A phenylalanine on a loop of the target offers a binder both a ring to lean against and a backbone to hydrogen-bond with. It belongs to the transcriptional repressor NrdR of Heliobacterium modesticaldum, at a site built mostly from helices.

Target sequence: MRCCYCGHGESKVLETRSAEEGRVIRRRRECMECNRRFTTLERIEETPLIVRKKGGSLEAFDRNKLLSGLLKACEKRPIPLDRLEELVTTVERDLRSQYDREVPSREIGEMLMARLRNIDEVAYVRFASVYRQFTDVGRFLEELEGLLKRKT

Starting design, a helical minibinder of 89 residues: MDRIARLFLEQDNPDEIADGADLAYEYLYRQTGDVREYLEFRRESERYVRALRRAQARGDERGVRAAKRSFARLWLRIKRRIMEHKANQ

This is the structural model for those sequences.
């Protein structure tokens, strides 16, 4: 790693730490020539994933937006935050394996709903109500009926 | 009889009954934006849940049936409001 002070190509690593939930490696380095210290960040290079909205507009994939929506749907539900973070990570990974560059927002929502349903059926119905803007009363009635039929 | 109303009468788990009622009046609120109506339905549902749980803890079968009927009627009122709002769209 090239020193940002003198341009020398050799440095030694003094310390390594994970940052950003393991997505970034932070290293403290010392130049072998000038002995000055500097910090480097190492992350996987990712191609941007683009979300196509219903109206045709495009936006960058934002995992925090997905997580925020899940947290809202899971209000009052006993679901740990790390479980929801893992869900978002799994969805992001699966989307990147299935789509080259652009993903319809509908596909993201369907993947989230399918996984959320296995975690908490109430949170699933709440999320589906918001995400699909349940204008189809019949769909809502079906989900409510299914939930009430199940015995614990 | 309304299928969902019947399911409220047949469900024995108060948590499932409460969850179903919550989803119903929350859905109505999402459609109408009527905060006063939402708070009134929520308050009523919470009262019925407490009555149901107390009746079950005491073995009061009459009280359990009365509470379940209250939930079935609450659902029918919420459903009527949902359908009225849809008809006016």
């Amino acid at each position: 790693m090239r020193c940002c002070y003198c341009g020398h190509g050799e440095s030694k690593v003094l310390e390594t730490r994970s940052a950003e939930e393991g997505r970034v490696i932070r290293r403290r380095r010392e130049c072998m020539e000038c002995n000055r210290r500097f910090t480097t960040l190492e992350r996987i290079e990712e191609t941007p994933l683009i979300v196509r909205k219903k109206g045709g507009s495009l936006e960058a994939f934002d995992r925090n937006k997905l997580l925020s929506g899940l947290l809202k749907a899971c209000e009052k539900r006993p679901i740990p935050l790390d479980r929801l973070e893992e869900l978002v990570t799994t969805v992001e990974r699966d989307l990147r394996s299935q789509y080259d560059r652009e993903v319809p927002s509908r596909e993201i929502g369907e993947m989230l709903m399918a996984r959320l349903r296995n975690i908490d059926e109430v949170a699933y119905v709440r999320f589906a109500s918001v995400y699909r803007q349940f204008t189809d009363v019949g769909r809502f009635l079906e989900e409510l009926e299914g939930l009430l039929k199940r015995k614990t | 009889m309304d299928r969902i109303a019947r399911l409220f009468l047949e469900q024995d788990n108060p948590d499932e009954i409460a969850d179903g009622a919550d989803l119903a009046y929350e859905y109505l609120y999402r459609q109408t934006g009527d905060v006063r109506e939402y708070l009134e339905f929520r308050r009523e549902s919470e009262r019925y849940v407490r009555a149901l749980r107390r009746a079950q803890a005491r073995g009061d079968e009459r009280g359990v049936r009365a509470a379940k009927r209250s939930f079935a009627r609450l659902w029918l009122r919420i459903k009527r409001r949902i359908m009225e709002h849809k008809a006016n769209q």

All structures and outcomes here are computed predictions, untested by experiment. Each mutant is made from the best design so far and compared with it. Edits always refer to the binder.

## Mutant 1

Q: Briefly, what does Y27F do to binding?

A: Essentially nothing is predicted to change, and Tyr27 stays. In binder helix 2, it touches target Phe134 and Phe140 and hydrogen-bonds to the Phe134 backbone. Phenylalanine loses that bond but meets target Val137 and Phe140, while binder Leu23 also reaches Phe140, which may compensate.

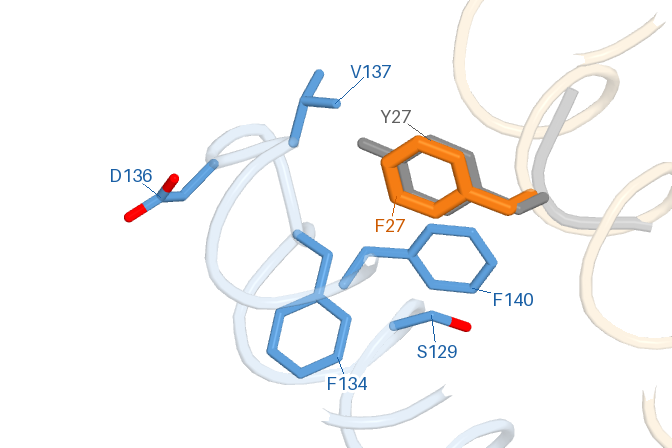
Y27F near target Phe134, Val137 and Phe140, with the old side chain gray, the new orange and target residues blue. The close-ups each come from a single predicted structure, whose polar contacts are dashed; some don't hold up in repeat predictions, and the text doesn't count them.

## Mutant 2

Q: Would ordering R30A give me a better binder?

A: Yes, by prediction, and it is kept. Arg30 in binder helix 2 rests on target Val130, whereas alanine only grazes target Ser129 and Arg132. Removing a long cation near the target's arginines may be what helps.

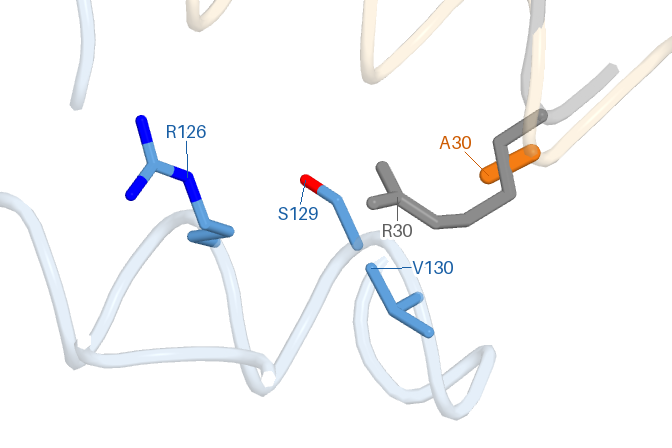
R30A near target Arg126, Ser129 and Val130.

## Mutant 3

Q: Does L7R/E16K/I82K/K86R improve binding, or is it a liability?

A: It is a large predicted liability, leaving no reliable bound arrangement. Charges replace binder Leu7 and Ile82, which cover target Leu148 and Val137, and E16K reverses a charge paired with target Arg150. K86R is conservative, but no edit can be blamed individually.

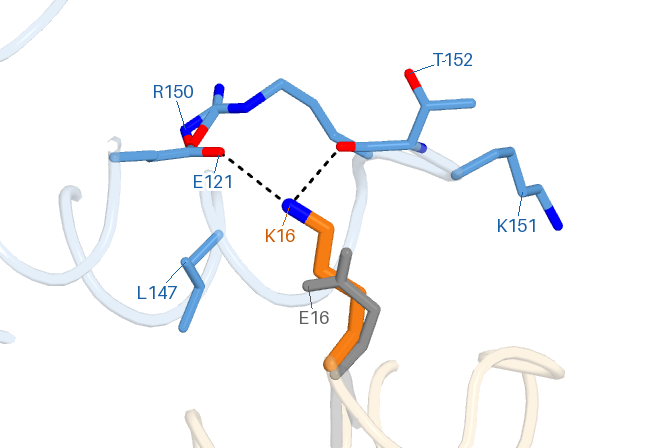
E16K near target Leu147, Arg150 and Thr152.

## Mutant 4

Q: Does R42E render the binder less effective?

A: Yes, predicted binding is weaker. Arg42 in binder helix 3 lies near the like-charged target Lys76, so a reversal looks attractive, yet the glutamate finds no lasting partner. The contacts do not explain the loss.

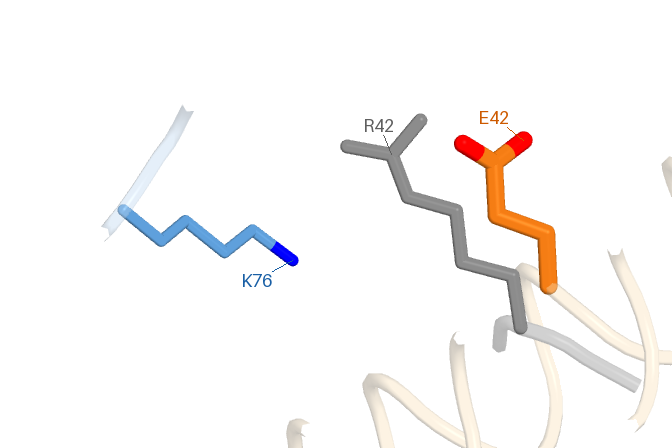
R42E near target Lys76.

## Mutant 5

Q: Briefly, what does Q11E/E26F/Y27K/M83R do to binding?

A: It greatly impairs predicted binding, and the binder cannot be placed with confidence. Beforehand, binder Gln11 and Tyr27 hydrogen-bond to target backbone, Glu26 pairs with target Arg126, and binder Met83 is peripheral. Lysine against the target's phenylalanines is one plausible cause.

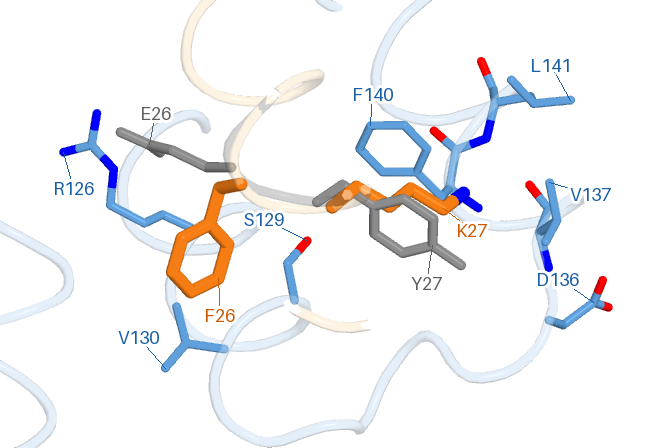
E26F/Y27K, overlaid on the earlier design's pose, near target Arg126, Val130 and Phe140.

## Mutant 6

Q: Would ordering E16L/E26F/V49L/S70A give me a better binder?

A: Yes, a better one is predicted, and all four edits carry forward. In helix 2, Leu16 trades a salt bridge with target Arg150 for packing against Leu147 and Arg150. Binder Phe26 lies on target Arg126 and Val130, while binder Asp22 takes over the Arg126 salt bridge. Added nonpolar contact probably helps, though the edits at positions 49 and 70, which make no steady contact, may contribute.

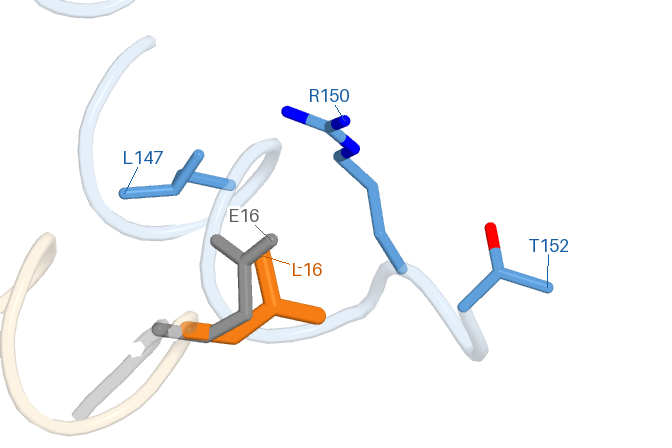
E16L near target Leu147, Arg150 and Thr152.

## Mutant 7

Q: Does L16E/A24G/F26G improve binding, or is it a liability?

A: It is a predicted liability. Position 16 now only skims target Leu147 and Arg150, and position 26 lets go of target Arg126 and Val130. Position 24 remains marginal, but two glycines may also loosen helix 2.

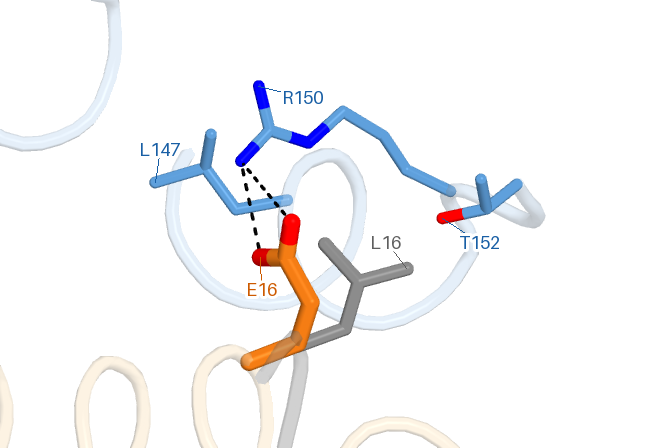
L16E near target Leu147, Arg150 and Thr152.

## Mutant 8

Q: Does A30G/Y38F/R42Q render the binder less effective?

A: Yes, in the model. Binder Ala30 by now nestles against target Ser129 and Val130, a fit glycine loses. Binder Gln42 gives up a salt bridge to target Glu75, and position 38 loses faint contacts. Any of these could matter.

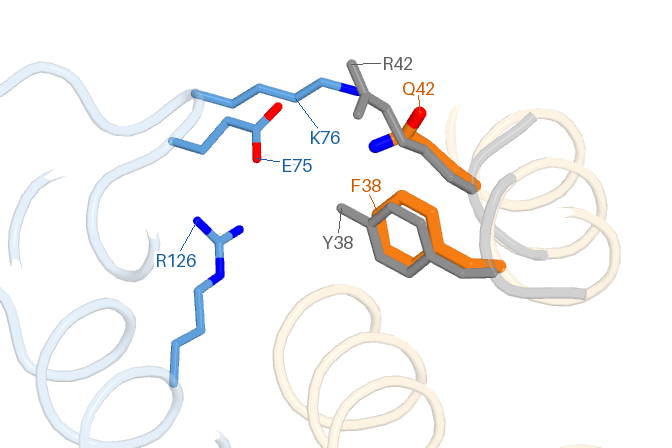
Y38F/R42Q near target Glu75, Lys76 and Arg126.

## Mutant 9

Q: Briefly, what does I4V/E40R/R42E do to binding?

A: It improves predicted binding, and all three edits are kept. Val4 in binder helix 1 touches target Glu145 as well as Leu144, while position 40 stays off the interface. Binder Glu42 and Asp22 now pair with target Lys76, replacing binder Glu46. R42E alone was unfavorable earlier, so its effect may depend on its surroundings.

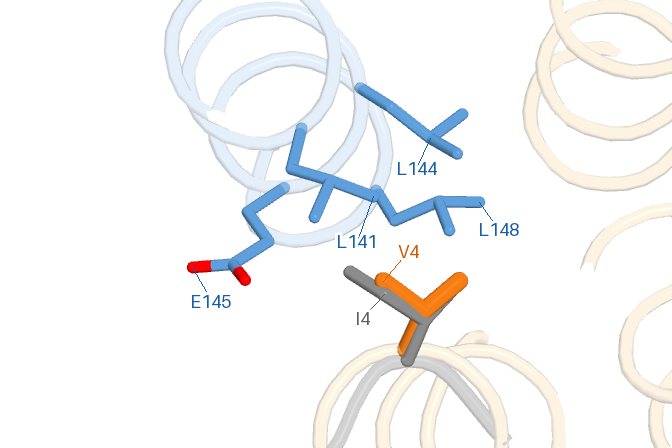
I4V near target Leu141, Leu144 and Glu145.

## Mutant 10

Q: Would ordering L7V/L16R/Y25F give me a better binder?

A: No, a worse one is expected. The shorter binder Val7 loses target Glu145, and position 25 no longer brushes target Lys76, which also parts from binder Asp22. Binder Arg16 gains a hydrogen bond to the target's Thr152 backbone, apparently too little to compensate.

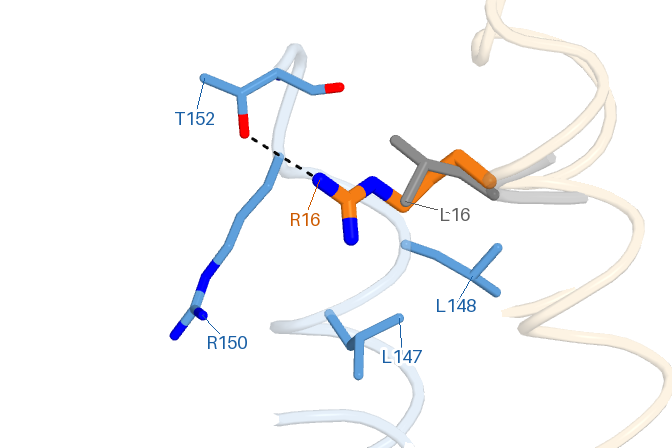
L16R near target Leu147, Leu148 and Thr152.

## Mutant 11

Q: Does A24L/Y27K/A30P improve binding, or is it a liability?

A: It is a severe predicted liability, with no credible docking. All three edits lie in helix 2. Leucine may crowd target Phe140, lysine replaces a packed ring with a charge, and proline can distort a helix.

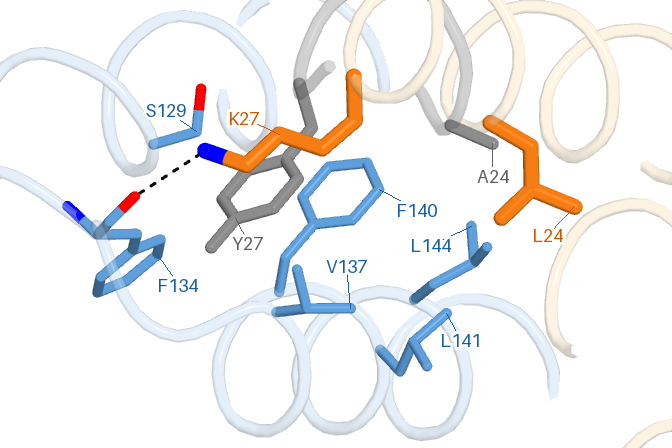
A24L/Y27K near target Phe134, Val137 and Phe140.

## Mutant 12

Q: Does D22E render the binder less effective?

A: Yes, far less effective by prediction. Asp22 in binder helix 2 bridges target Lys76 and Arg126. Glutamate holds only Arg126, and binder Leu23 loses target Phe140. The charge is unchanged, so side-chain length seems to matter.

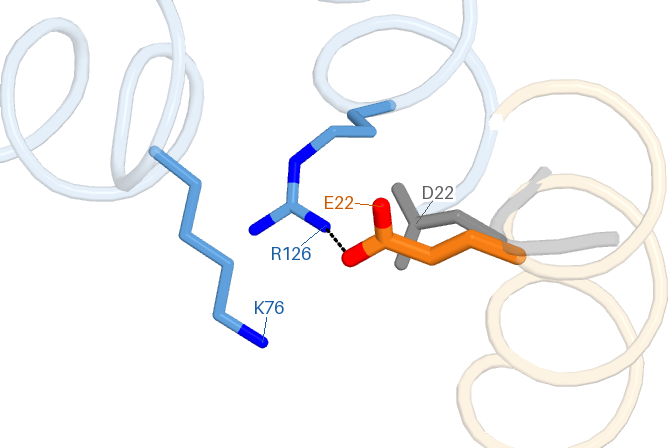
D22E near target Lys76 and Arg126.

## Mutant 13

Q: Briefly, what does L23A/A30P/K86S do to binding?

A: It sharply impairs modelled binding. Binder Leu23 fills a patch formed by target Val122, Val125, Phe140, Leu144 and Leu147, which alanine hardly reaches. In binder helix 4, Ser86 loses a hydrogen bond to the target's Thr135 backbone. Binder Pro30 still touches target Val130 but may strain its own helix.

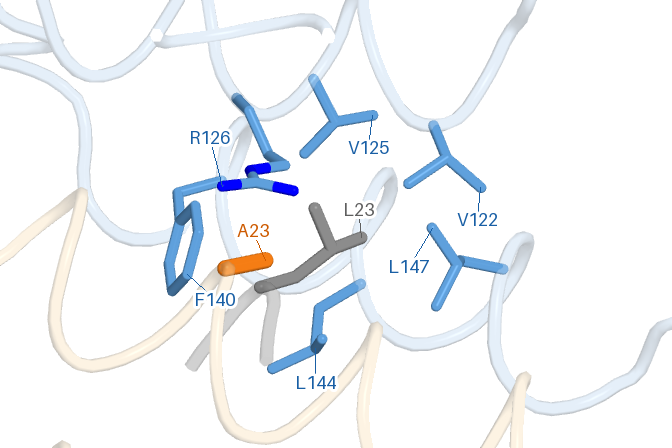
L23A near target Val122, Val125, Phe140 and Leu144.

## Mutant 14

Q: Would ordering L7S/Q11D/F26N/Y27I give me a better binder?

A: No, a far worse one is predicted, with no convincing complex. The binder loses two interface rings, a leucine against target Leu148, and the glutamine that bonds to the backbone of target Leu148 and Arg150. The losses probably add up.

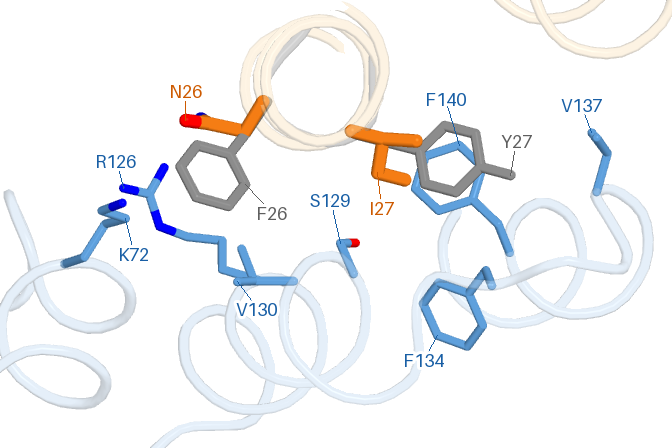
F26N/Y27I, overlaid on the earlier design's pose, near target Arg126, Phe134 and Phe140.

## Mutant 15

Q: Does V4I/F26E/E42K/V64I improve binding, or is it a liability?

A: It is a major predicted liability. Binder Ile4 adds contact with target Leu141, and position 64 stays uninvolved. The likelier causes are binder Glu26, which swaps ring packing for a salt bridge to target Arg126, and binder Lys42, which loses the pairing with target Lys76.

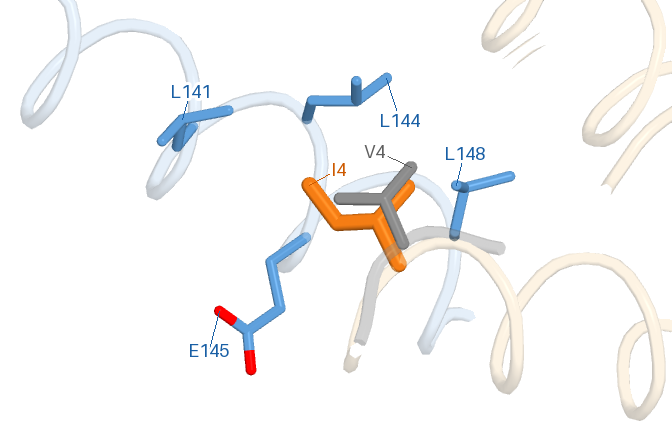
V4I near target Leu141, Leu144 and Glu145.

## Mutant 16

Q: Does F26E/Y29A/A30H/K86A render the binder less effective?

A: Yes, computed binding is far weaker. Binder Glu26 pairs with target Lys76 and Arg126, but binder Leu23 slips off target Phe140 and Leu144, and position 86 loses its hydrogen bond. Binder His30 keeps target Val130, and position 29 has no steady partner. Salt bridges seem a poor substitute for the lost packing.

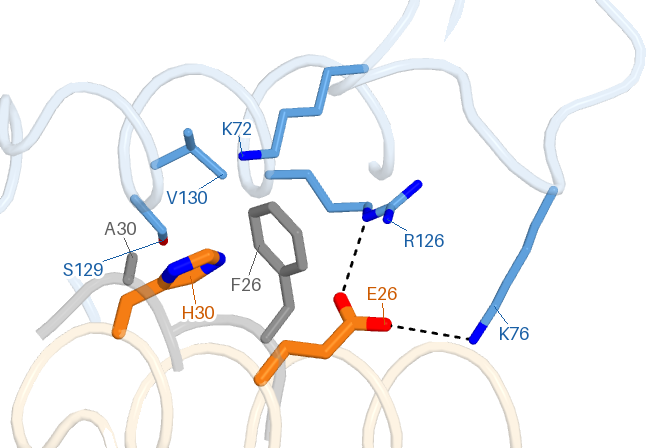
F26E/A30H near target Lys76, Arg126 and Val130.

## Mutant 17

Q: Briefly, what does F26S do to binding?

A: It greatly impairs predicted binding. Serine hydrogen-bonds to target Arg126 but cannot span Lys72, Arg126 and Val130 as the ring does, and binder Asp22 loses target Lys76. This lone edit suggests that the ring matters, perhaps because lysine and arginine have long carbon stems to pack against.

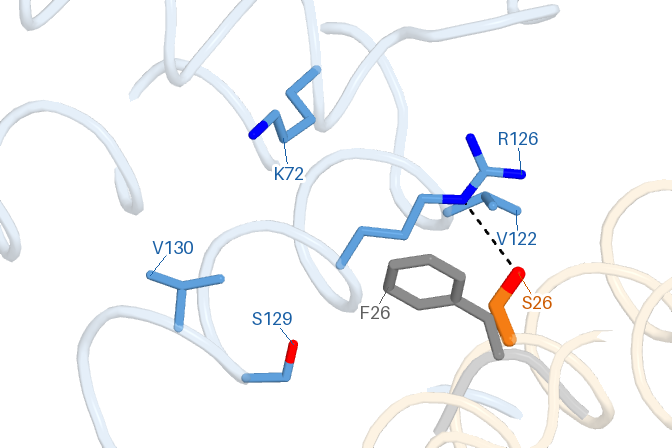
F26S near target Lys72, Arg126 and Val130.

## What the target wants

The best design overall is mutant 9, which carries I4V/E16L/E26F/R30A/E40R/R42E/V49L/S70A. It is predicted to bind far better than the start, through a confidently modelled interface.

Final sequence: MDRVARLFLEQDNPDLIADGADLAYFYLYAQTGDVREYLRFERESERYLRALRRAQARGDERGVRAAKRAFARLWLRIKRRIMEHKANQ

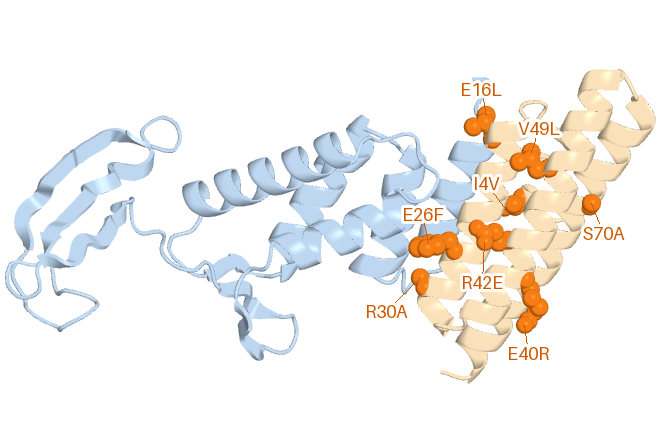
The final complex, with the target pale blue, the binder pale orange and side chains that differ from the start as orange spheres.

The predictions favor a nonpolar face on binder helix 2: leucines at 16 and 23, phenylalanine at 26, tyrosine or phenylalanine at 27, and a small alanine at 30. Beside it, binder Asp19, Asp22 and Glu42 meet the target's basic Lys76, Arg77 and Arg126, with the shorter acid preferred at 22.

On the flanks, binder Val4, Leu7, Phe8, Trp75 and Ile82 cover the target helix from Val137 to Lys149, while binder Gln11 and Lys86 hydrogen-bond to target backbone. Support for most positions comes from contacts or combined edits, and is firmest at 22, 26, 27 and 30.

The predictions argue against shrinking the nonpolar anchors or replacing them with polar or charged groups, even for a new salt bridge. They also disfavor every mutant that puts glycine or proline in helix 2, although those edits never appear alone.